# Shaping a nanobody against UspA

Our target is the universal stress protein UspA from Archangium.

Target sequence: MKKFLVGVDGSDLSLRALRKAGEYAFGVKAQLVLAYALAPVSHLSEVYTGQLAELEASDRKNGEVILRDAARVARESGCEVSVVMLNGSPAVALAERAEHDKDIDLVVVGSRGLGAMASAILGSVTDKLVRDCKKPVLVVH

Starting nanobody, numbered sequentially rather than by an antibody scheme: QVQLVESGGGLVQAEGSLRLSCLVSGDIDPFYIMGWYRQAPGKQREFVARIASNGRIAYADSVRGRFTISKDNSKKTLYLQMGSLQPEDTAVYYCRLQDDGDYWGQGTQVTVSS

The predicted pose of the binder on its target:
Amino acid sequence: MKKFLVGVDGSDLSLRALRKAGEYAFGVKAQLVLAYALAPVSHLSEVYTGQLAELEASDRKNGEVILRDAARVARESGCEVSVVMLNGSPAVALAERAEHDKDIDLVVVGSRGLGAMASAILGSVTDKLVRDCKKPVLVVH
Amino acid sequence: QVQLVESGGGLVQAEGSLRLSCLVSGDIDPFYIMGWYRQAPGKQREFVARIASNGRIAYADSVRGRFTISKDNSKKTLYLQMGSLQPEDTAVYYCRLQDDGDYWGQGTQVTVSS
């Protein structure tokens, strides 16, 4: 079964990208896999492991909310929808997931990401993904 | 808590018809998708049909034109009308509902004899 991997970060552009992905996925009978990447925290702060754990837990909880809200939007497409929390920098994590899952035919992201401190898909993430991903990337404006 | 109860399975001759029902109880999120899946012995569970809360419908290629999914919101019931049944349609059929949760029924056996 074909899959589209959709990077989401809670921004309006990422949700617009998701809606476009749903239109195309429905037409080709593909599944939607929605991904949020838990980006690594600076290695210089690792000495204070309690603070690192708290920051990671907060990001995970935020990512769960983003994925839940994105899944609600995605279910309107009529496609099969699943969610995944990825570990690592967003561009690397998405590219690696797409490479290791032979059923992923397309990676979908917004051209610009969240403007805030979110560790999800951003403009620089999209640039890196387009350069490094070995599968087709759909960038939605 | 959401519960799904399938009914309508049974034994039928090839080229026959069956109608499956799935009664939904509990409160559902308005952004849902419901569907039918099936599992033959020794095989992975496979998609059959689904309907989104906005009425958008999808079918597996193997059942398109033979099966019809529908829902009755007033009765909180999902249906699968199965026509032109063949022995390869023999399976346990499961109702599924996805909202913020993911719920499955217990399944109903469909057996198609030649």

Every structure we discuss, and the effect of every change, is inferred from computation rather than measured.

## CDR1 and the target's helix

We begin with D29N, in the binder's CDR1, where the aspartate forms a salt bridge with the target's R72. The predicted outcome is essentially no change in affinity. The neutral asparagine only grazes R72, so the salt bridge seems to be worth little, as is common for charge pairs open to water. We stay with the starting design.

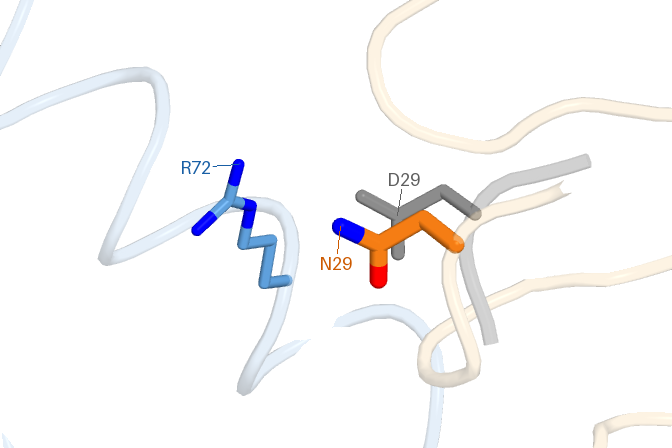
D29N beside the target's R72, with the old side chain in gray, the new one in orange and the target in blue. Each close-up shows one of several predicted models, with close polar atoms joined by dashes; only those that persist from model to model count as bonds in the text.

Two residues along comes F31G. The phenylalanine lies against the target's R72 and E76, and its backbone hydrogen-bonds to the target's R75. Against the starting design, this change is predicted to make a far better binder, and we carry it forward.

Glycine keeps the backbone bond. The binder's P30 now settles onto R72, while its D29 gives up the salt bridge. A plausible reading is that the ring hinders the loop's fit, and that a small, flexible glycine lets it sit more comfortably against the helix.

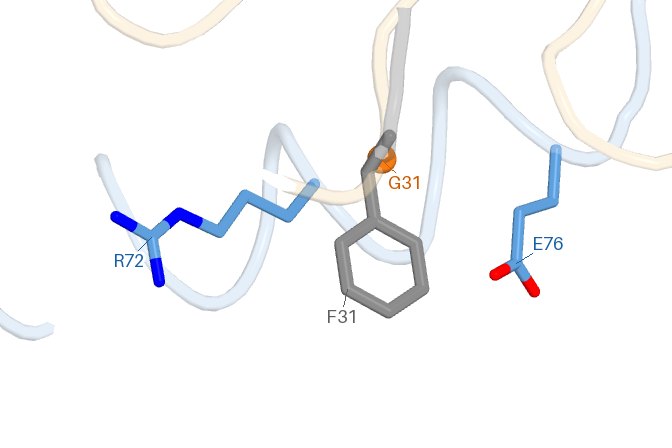
F31G, with the target's R72 and E76.

## Around the target's G78

Now take R50Y, in CDR2. The arginine hydrogen-bonds to the backbone of the target's G78, rests against C79 and E80 in the same loop, and forms a salt bridge with E80. With tyrosine here, affinity is expected to fall sharply. The variant has no reliable modelled placement, so we cannot read new contacts. Presumably a rigid, uncharged ring cannot replace a long, positive side chain beside a glutamate. We keep arginine.

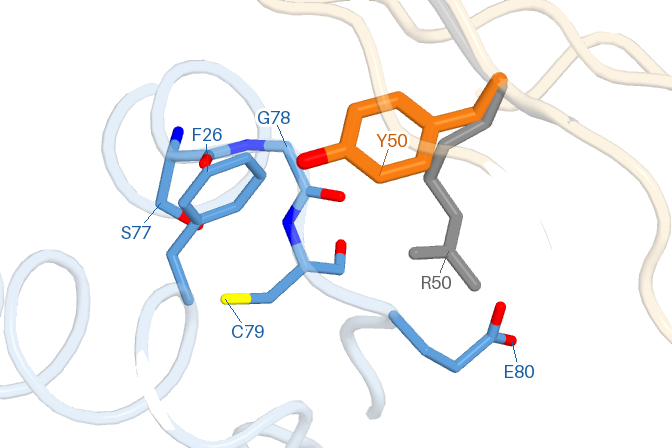
R50Y laid onto the earlier design's pose, with the target's F26, S77, G78, C79 and E80.

Back in CDR1, I33H replaces an isoleucine that sits against the target's R75 and G78. Given this change, predicted binding drops. Histidine still touches R75 but loses G78, and the binder's P30 comes away from the target's R72. A flat, polar ring probably fits this spot less well than an aliphatic side chain, and we leave it behind.

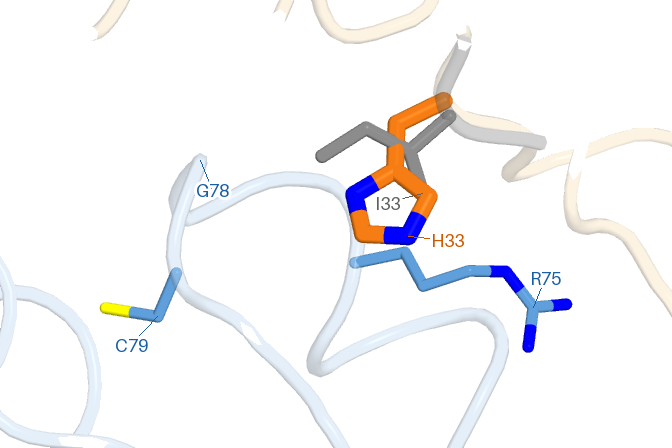
I33H, with the target's R75, G78 and C79.

I33L replaces the same isoleucine, with its contacts to the target's R75 and G78. The predicted outcome is a gain in affinity, making this the best design so far. Leucine holds both contacts, and two appear elsewhere: the binder's N54 leans on the target's E76, and its Q98 hydrogen-bonds to the target's E80. Leucine is just as large as isoleucine but branches farther from the backbone, which may let the neighbouring surfaces meet more closely.

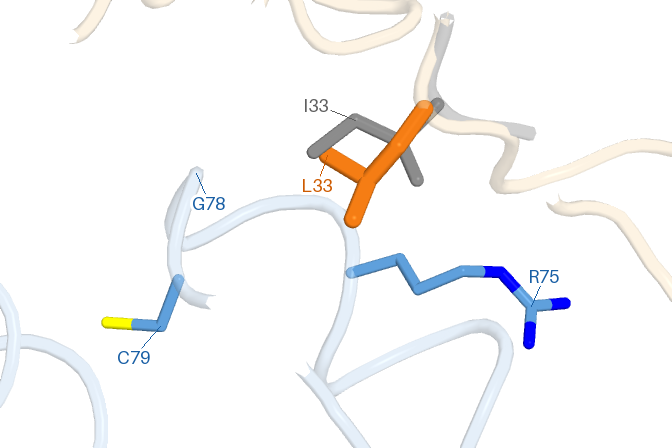
I33L, with the target's R75, G78 and C79.

With F31G and I33L in place, consider R50K. Here the arginine bonds to the backbone of the target's G78, and both touches and pairs its charge with the target's E80. Against the best design so far, lysine is predicted to leave us a poorer binder. It bonds to G78 and lies against it, but loses E80. So positive charge alone seems insufficient, and arginine's longer reach and broad guanidinium group may be what engages both partners. Arginine stays.

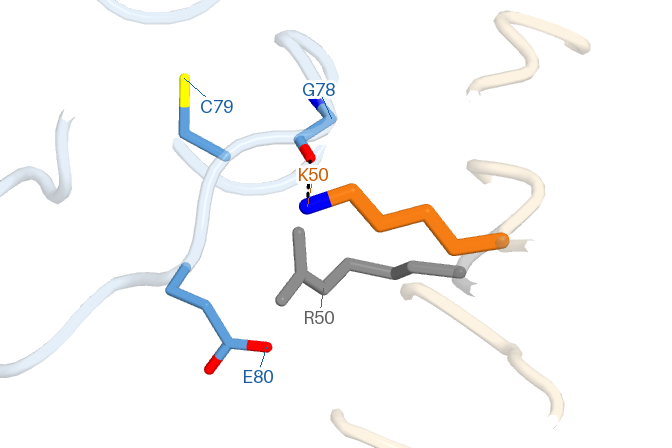
R50K, with the target's G78, C79 and E80.

## Along the target's helix, from R68 to S77

G31Q changes the glycine whose one contact is a backbone hydrogen bond to the target's R75. With glutamine here, affinity is expected to decrease a great deal. The backbone bond survives, and the new side chain reaches the target's R72 and E76, as phenylalanine does. But the binder's P30, Y37 and A52 lose their respective contacts with the target's R72, E80 and E76. The side chain apparently buys local contact at the expense of the wider fit, so we keep glycine.

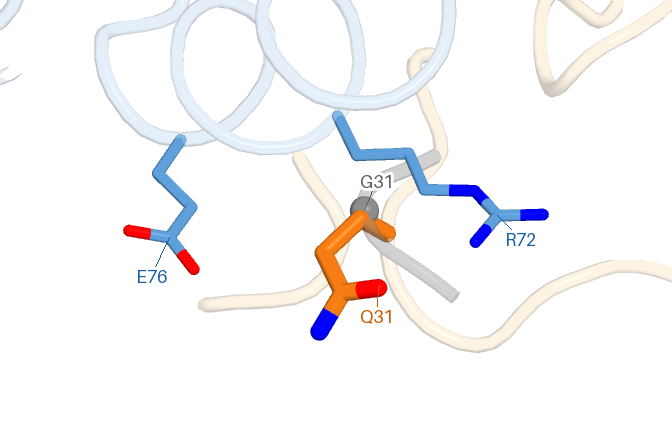
G31Q, with the target's R72 and E76.

The next variant combines G31D and L33F. The glycine bonds through its backbone to the target's R75, and the leucine rests on the target's R75 and G78. Given the pair, computed binding drops steeply, and no trustworthy arrangement of the complex emerges. Aspartate might be repelled by the target's E76, or phenylalanine might be too bulky, but we cannot separate the two. Neither is kept.

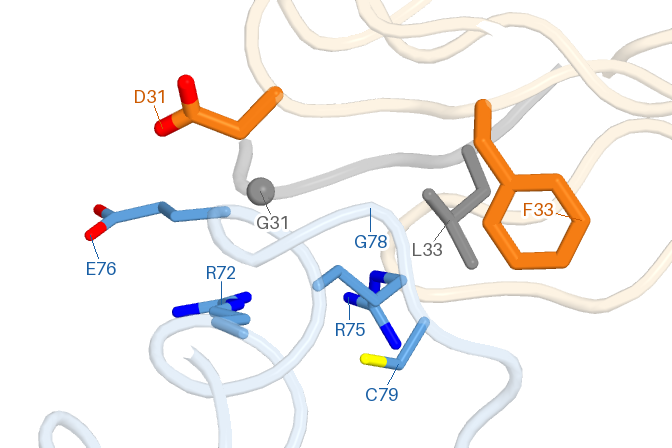
G31D and L33F, with the target's R72, R75, E76, G78 and C79.

In CDR2, R56W replaces an arginine that lies against the target's F26 and S77 and hydrogen-bonds to the S77 backbone. The predicted outcome is a large loss of affinity. The complex is too uncertain to show what tryptophan touches. An aromatic partner for F26 sounds attractive, but a stiff indole may be unable to cover that ring and reach the backbone as well. We stay with arginine.

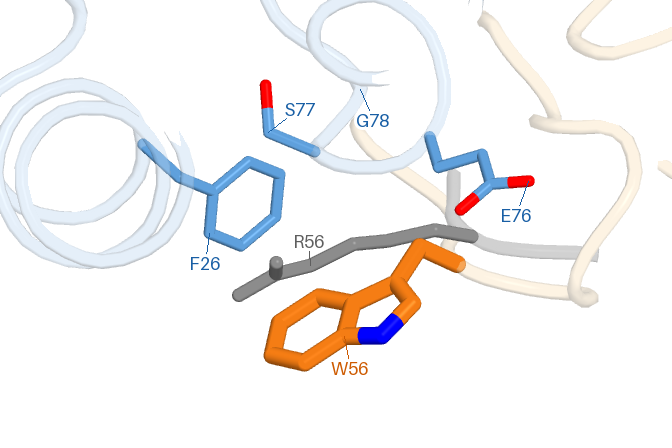
R56W, with the target's F26, E76, S77 and G78.

Over in CDR3, D99V and D100P come together. The binder's D99 makes a backbone hydrogen bond to the target's R75, while its D100 touches the target's R68 and forms salt bridges with R72 and R75. Against the best design so far, this variant is predicted to be a far poorer binder, and we set it aside. It has no dependable pose to inspect. Removing two negative charges beside an arginine-rich helix could be costly, and proline could also distort the loop.

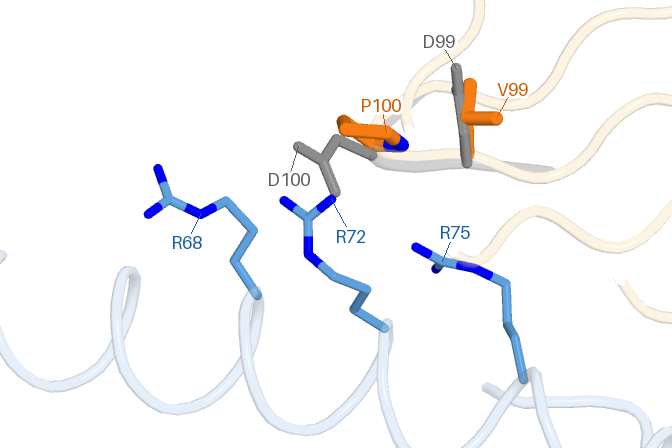
D99V and D100P, with the target's R68, R72 and R75.

Now we pair D29N with N54S. At this stage the aspartate only brushes the target's R72, while the asparagine at 54 rests on the target's E76 and hydrogen-bonds to its backbone. With both changes, affinity is expected to increase, and this becomes the best design so far.

The binder's N29 has no lasting contact with the target, and its S54 keeps both interactions with E76, so the contacts do not explain the gain. We might suspect the smaller serine, since D29N alone makes little difference in the starting design. That is a different background, however, so the credit stays with the pair.

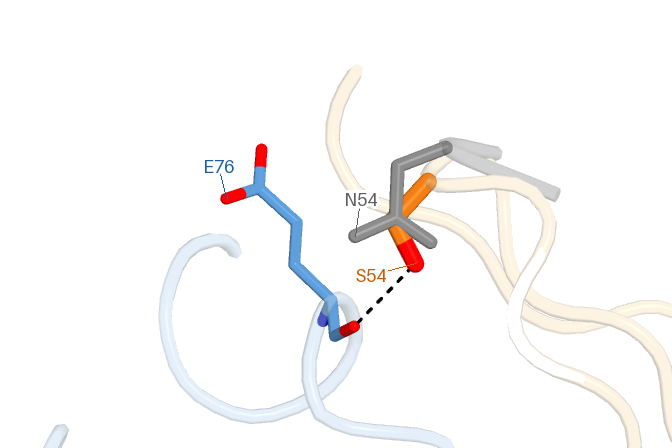
N54S, with the target's E76.

## The target's E80 and its helical arginines

R96N, in CDR3, replaces an arginine that forms a salt bridge with the target's E80. Given this change, predicted binding falls a long way, and the nanobody cannot be placed on the target with any certainty. Asparagine is short and neutral, so losing the charge pair is a likely cause, even with the binder's R50 still present. We keep R96.

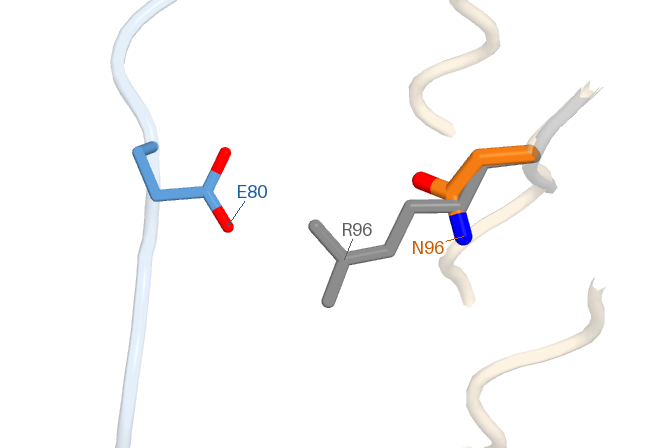
R96N laid onto the earlier design's pose, with the target's E80.

Consider Y59D together with D100N. The tyrosine has no persistent contact with the target, whereas the aspartate touches the target's R68 and pairs with its R72 and R75. The predicted outcome is a large loss of affinity, so neither change goes forward.

The binder's N100 still touches R68 but makes neither salt bridge, and its D59 just skims the target's K29. The binder's P30 and S54 also lose their packing, and its Q98 loses the bond to the target's E80. The missing charge at 100 is a natural suspect, although Y59D may contribute.

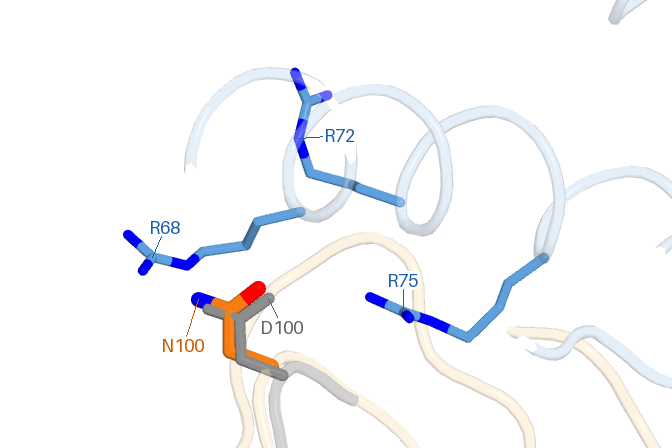
D100N, with the target's R68, R72 and R75.

With G31V we return to the glycine and its backbone bond to the target's R75. Against the best design so far, valine is predicted to give a much poorer binder. It touches the target's R72 and E76, but the backbone bond disappears, as does the packing of the binder's P30 on R72 and of its A52 and S54 on E76. As with phenylalanine and glutamine, a side chain here seems to get in the way. Glycine stays.

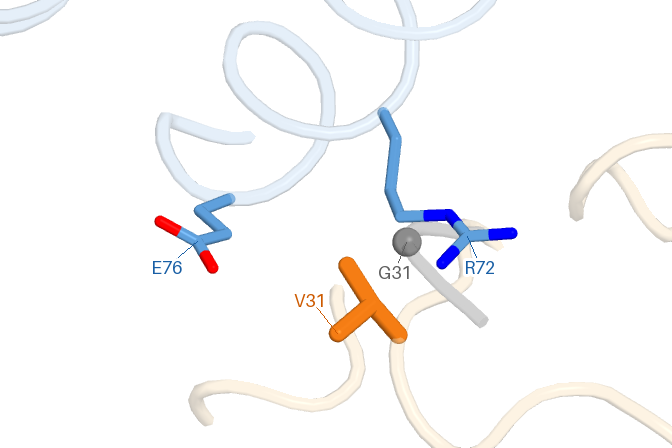
G31V, with the target's R72 and E76.

R50N replaces the arginine that spans the target's G78 backbone and E80 side chain. With asparagine here, affinity is expected to decrease sharply. The G78 hydrogen bond remains, and the binder's A58 now meets the target's F26, but position 50 loses E80, and so does the binder's Q98. As with lysine, holding G78 apparently cannot make up for letting go of E80. We keep arginine.

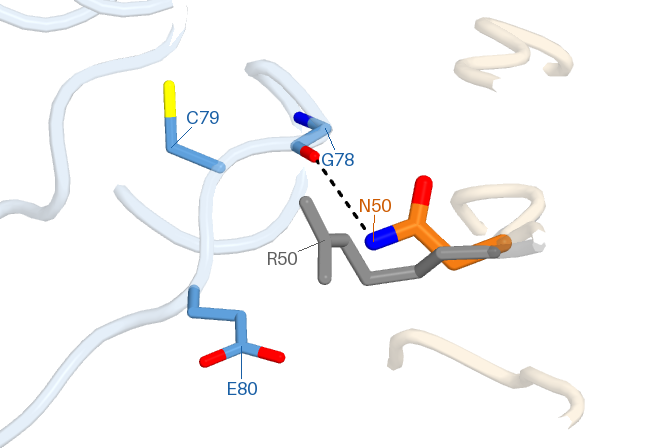
R50N, with the target's G78, C79 and E80.

## The whole interface

The best design overall carries D29N, F31G, I33L and N54S. It is predicted to bind far better than the starting nanobody, and its interface is modelled with confidence.

Final sequence: QVQLVESGGGLVQAEGSLRLSCLVSGDINPGYLMGWYRQAPGKQREFVARIASSGRIAYADSVRGRFTISKDNSKKTLYLQMGSLQPEDTAVYYCRLQDDGDYWGQGTQVTVSS

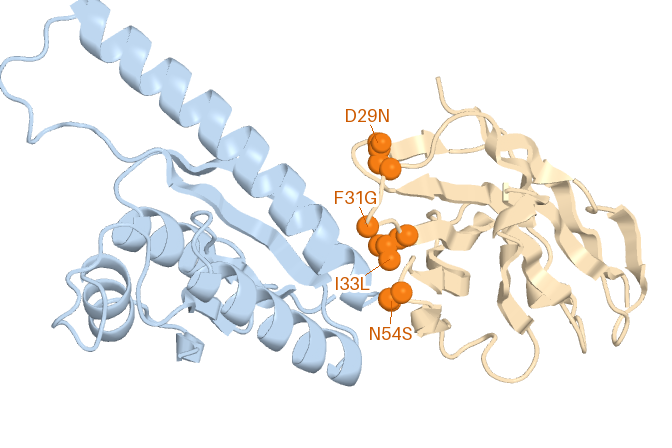
The whole final complex, with the target in pale blue, the binder in pale orange and the side chains that differ from the start as orange spheres.

So what does this target want? Around its E80, the predictions favor arginines at binder positions 50 and 96, accompanied by hydrogen bonds from the binder's Y37 and Q98. They also favor arginine over tryptophan at 56, against the target's F26 and S77. Facing the target's R68, R72 and R75, they appear to favor aspartate at 100, although that position is never changed alone.

In CDR1, they favor glycine at 31, which seems to make room for P30, and an aliphatic side chain at 33, with leucine the best of those tried. The binder's position 29 appears to need no charge, and a small polar serine at 54 is enough to reach the backbone of the target's E76.

By these predictions, we should avoid side chains at 31, rings at 33, 50 and 56, and changes that break the salt bridges of the binder's R50, R96 and, probably, D100.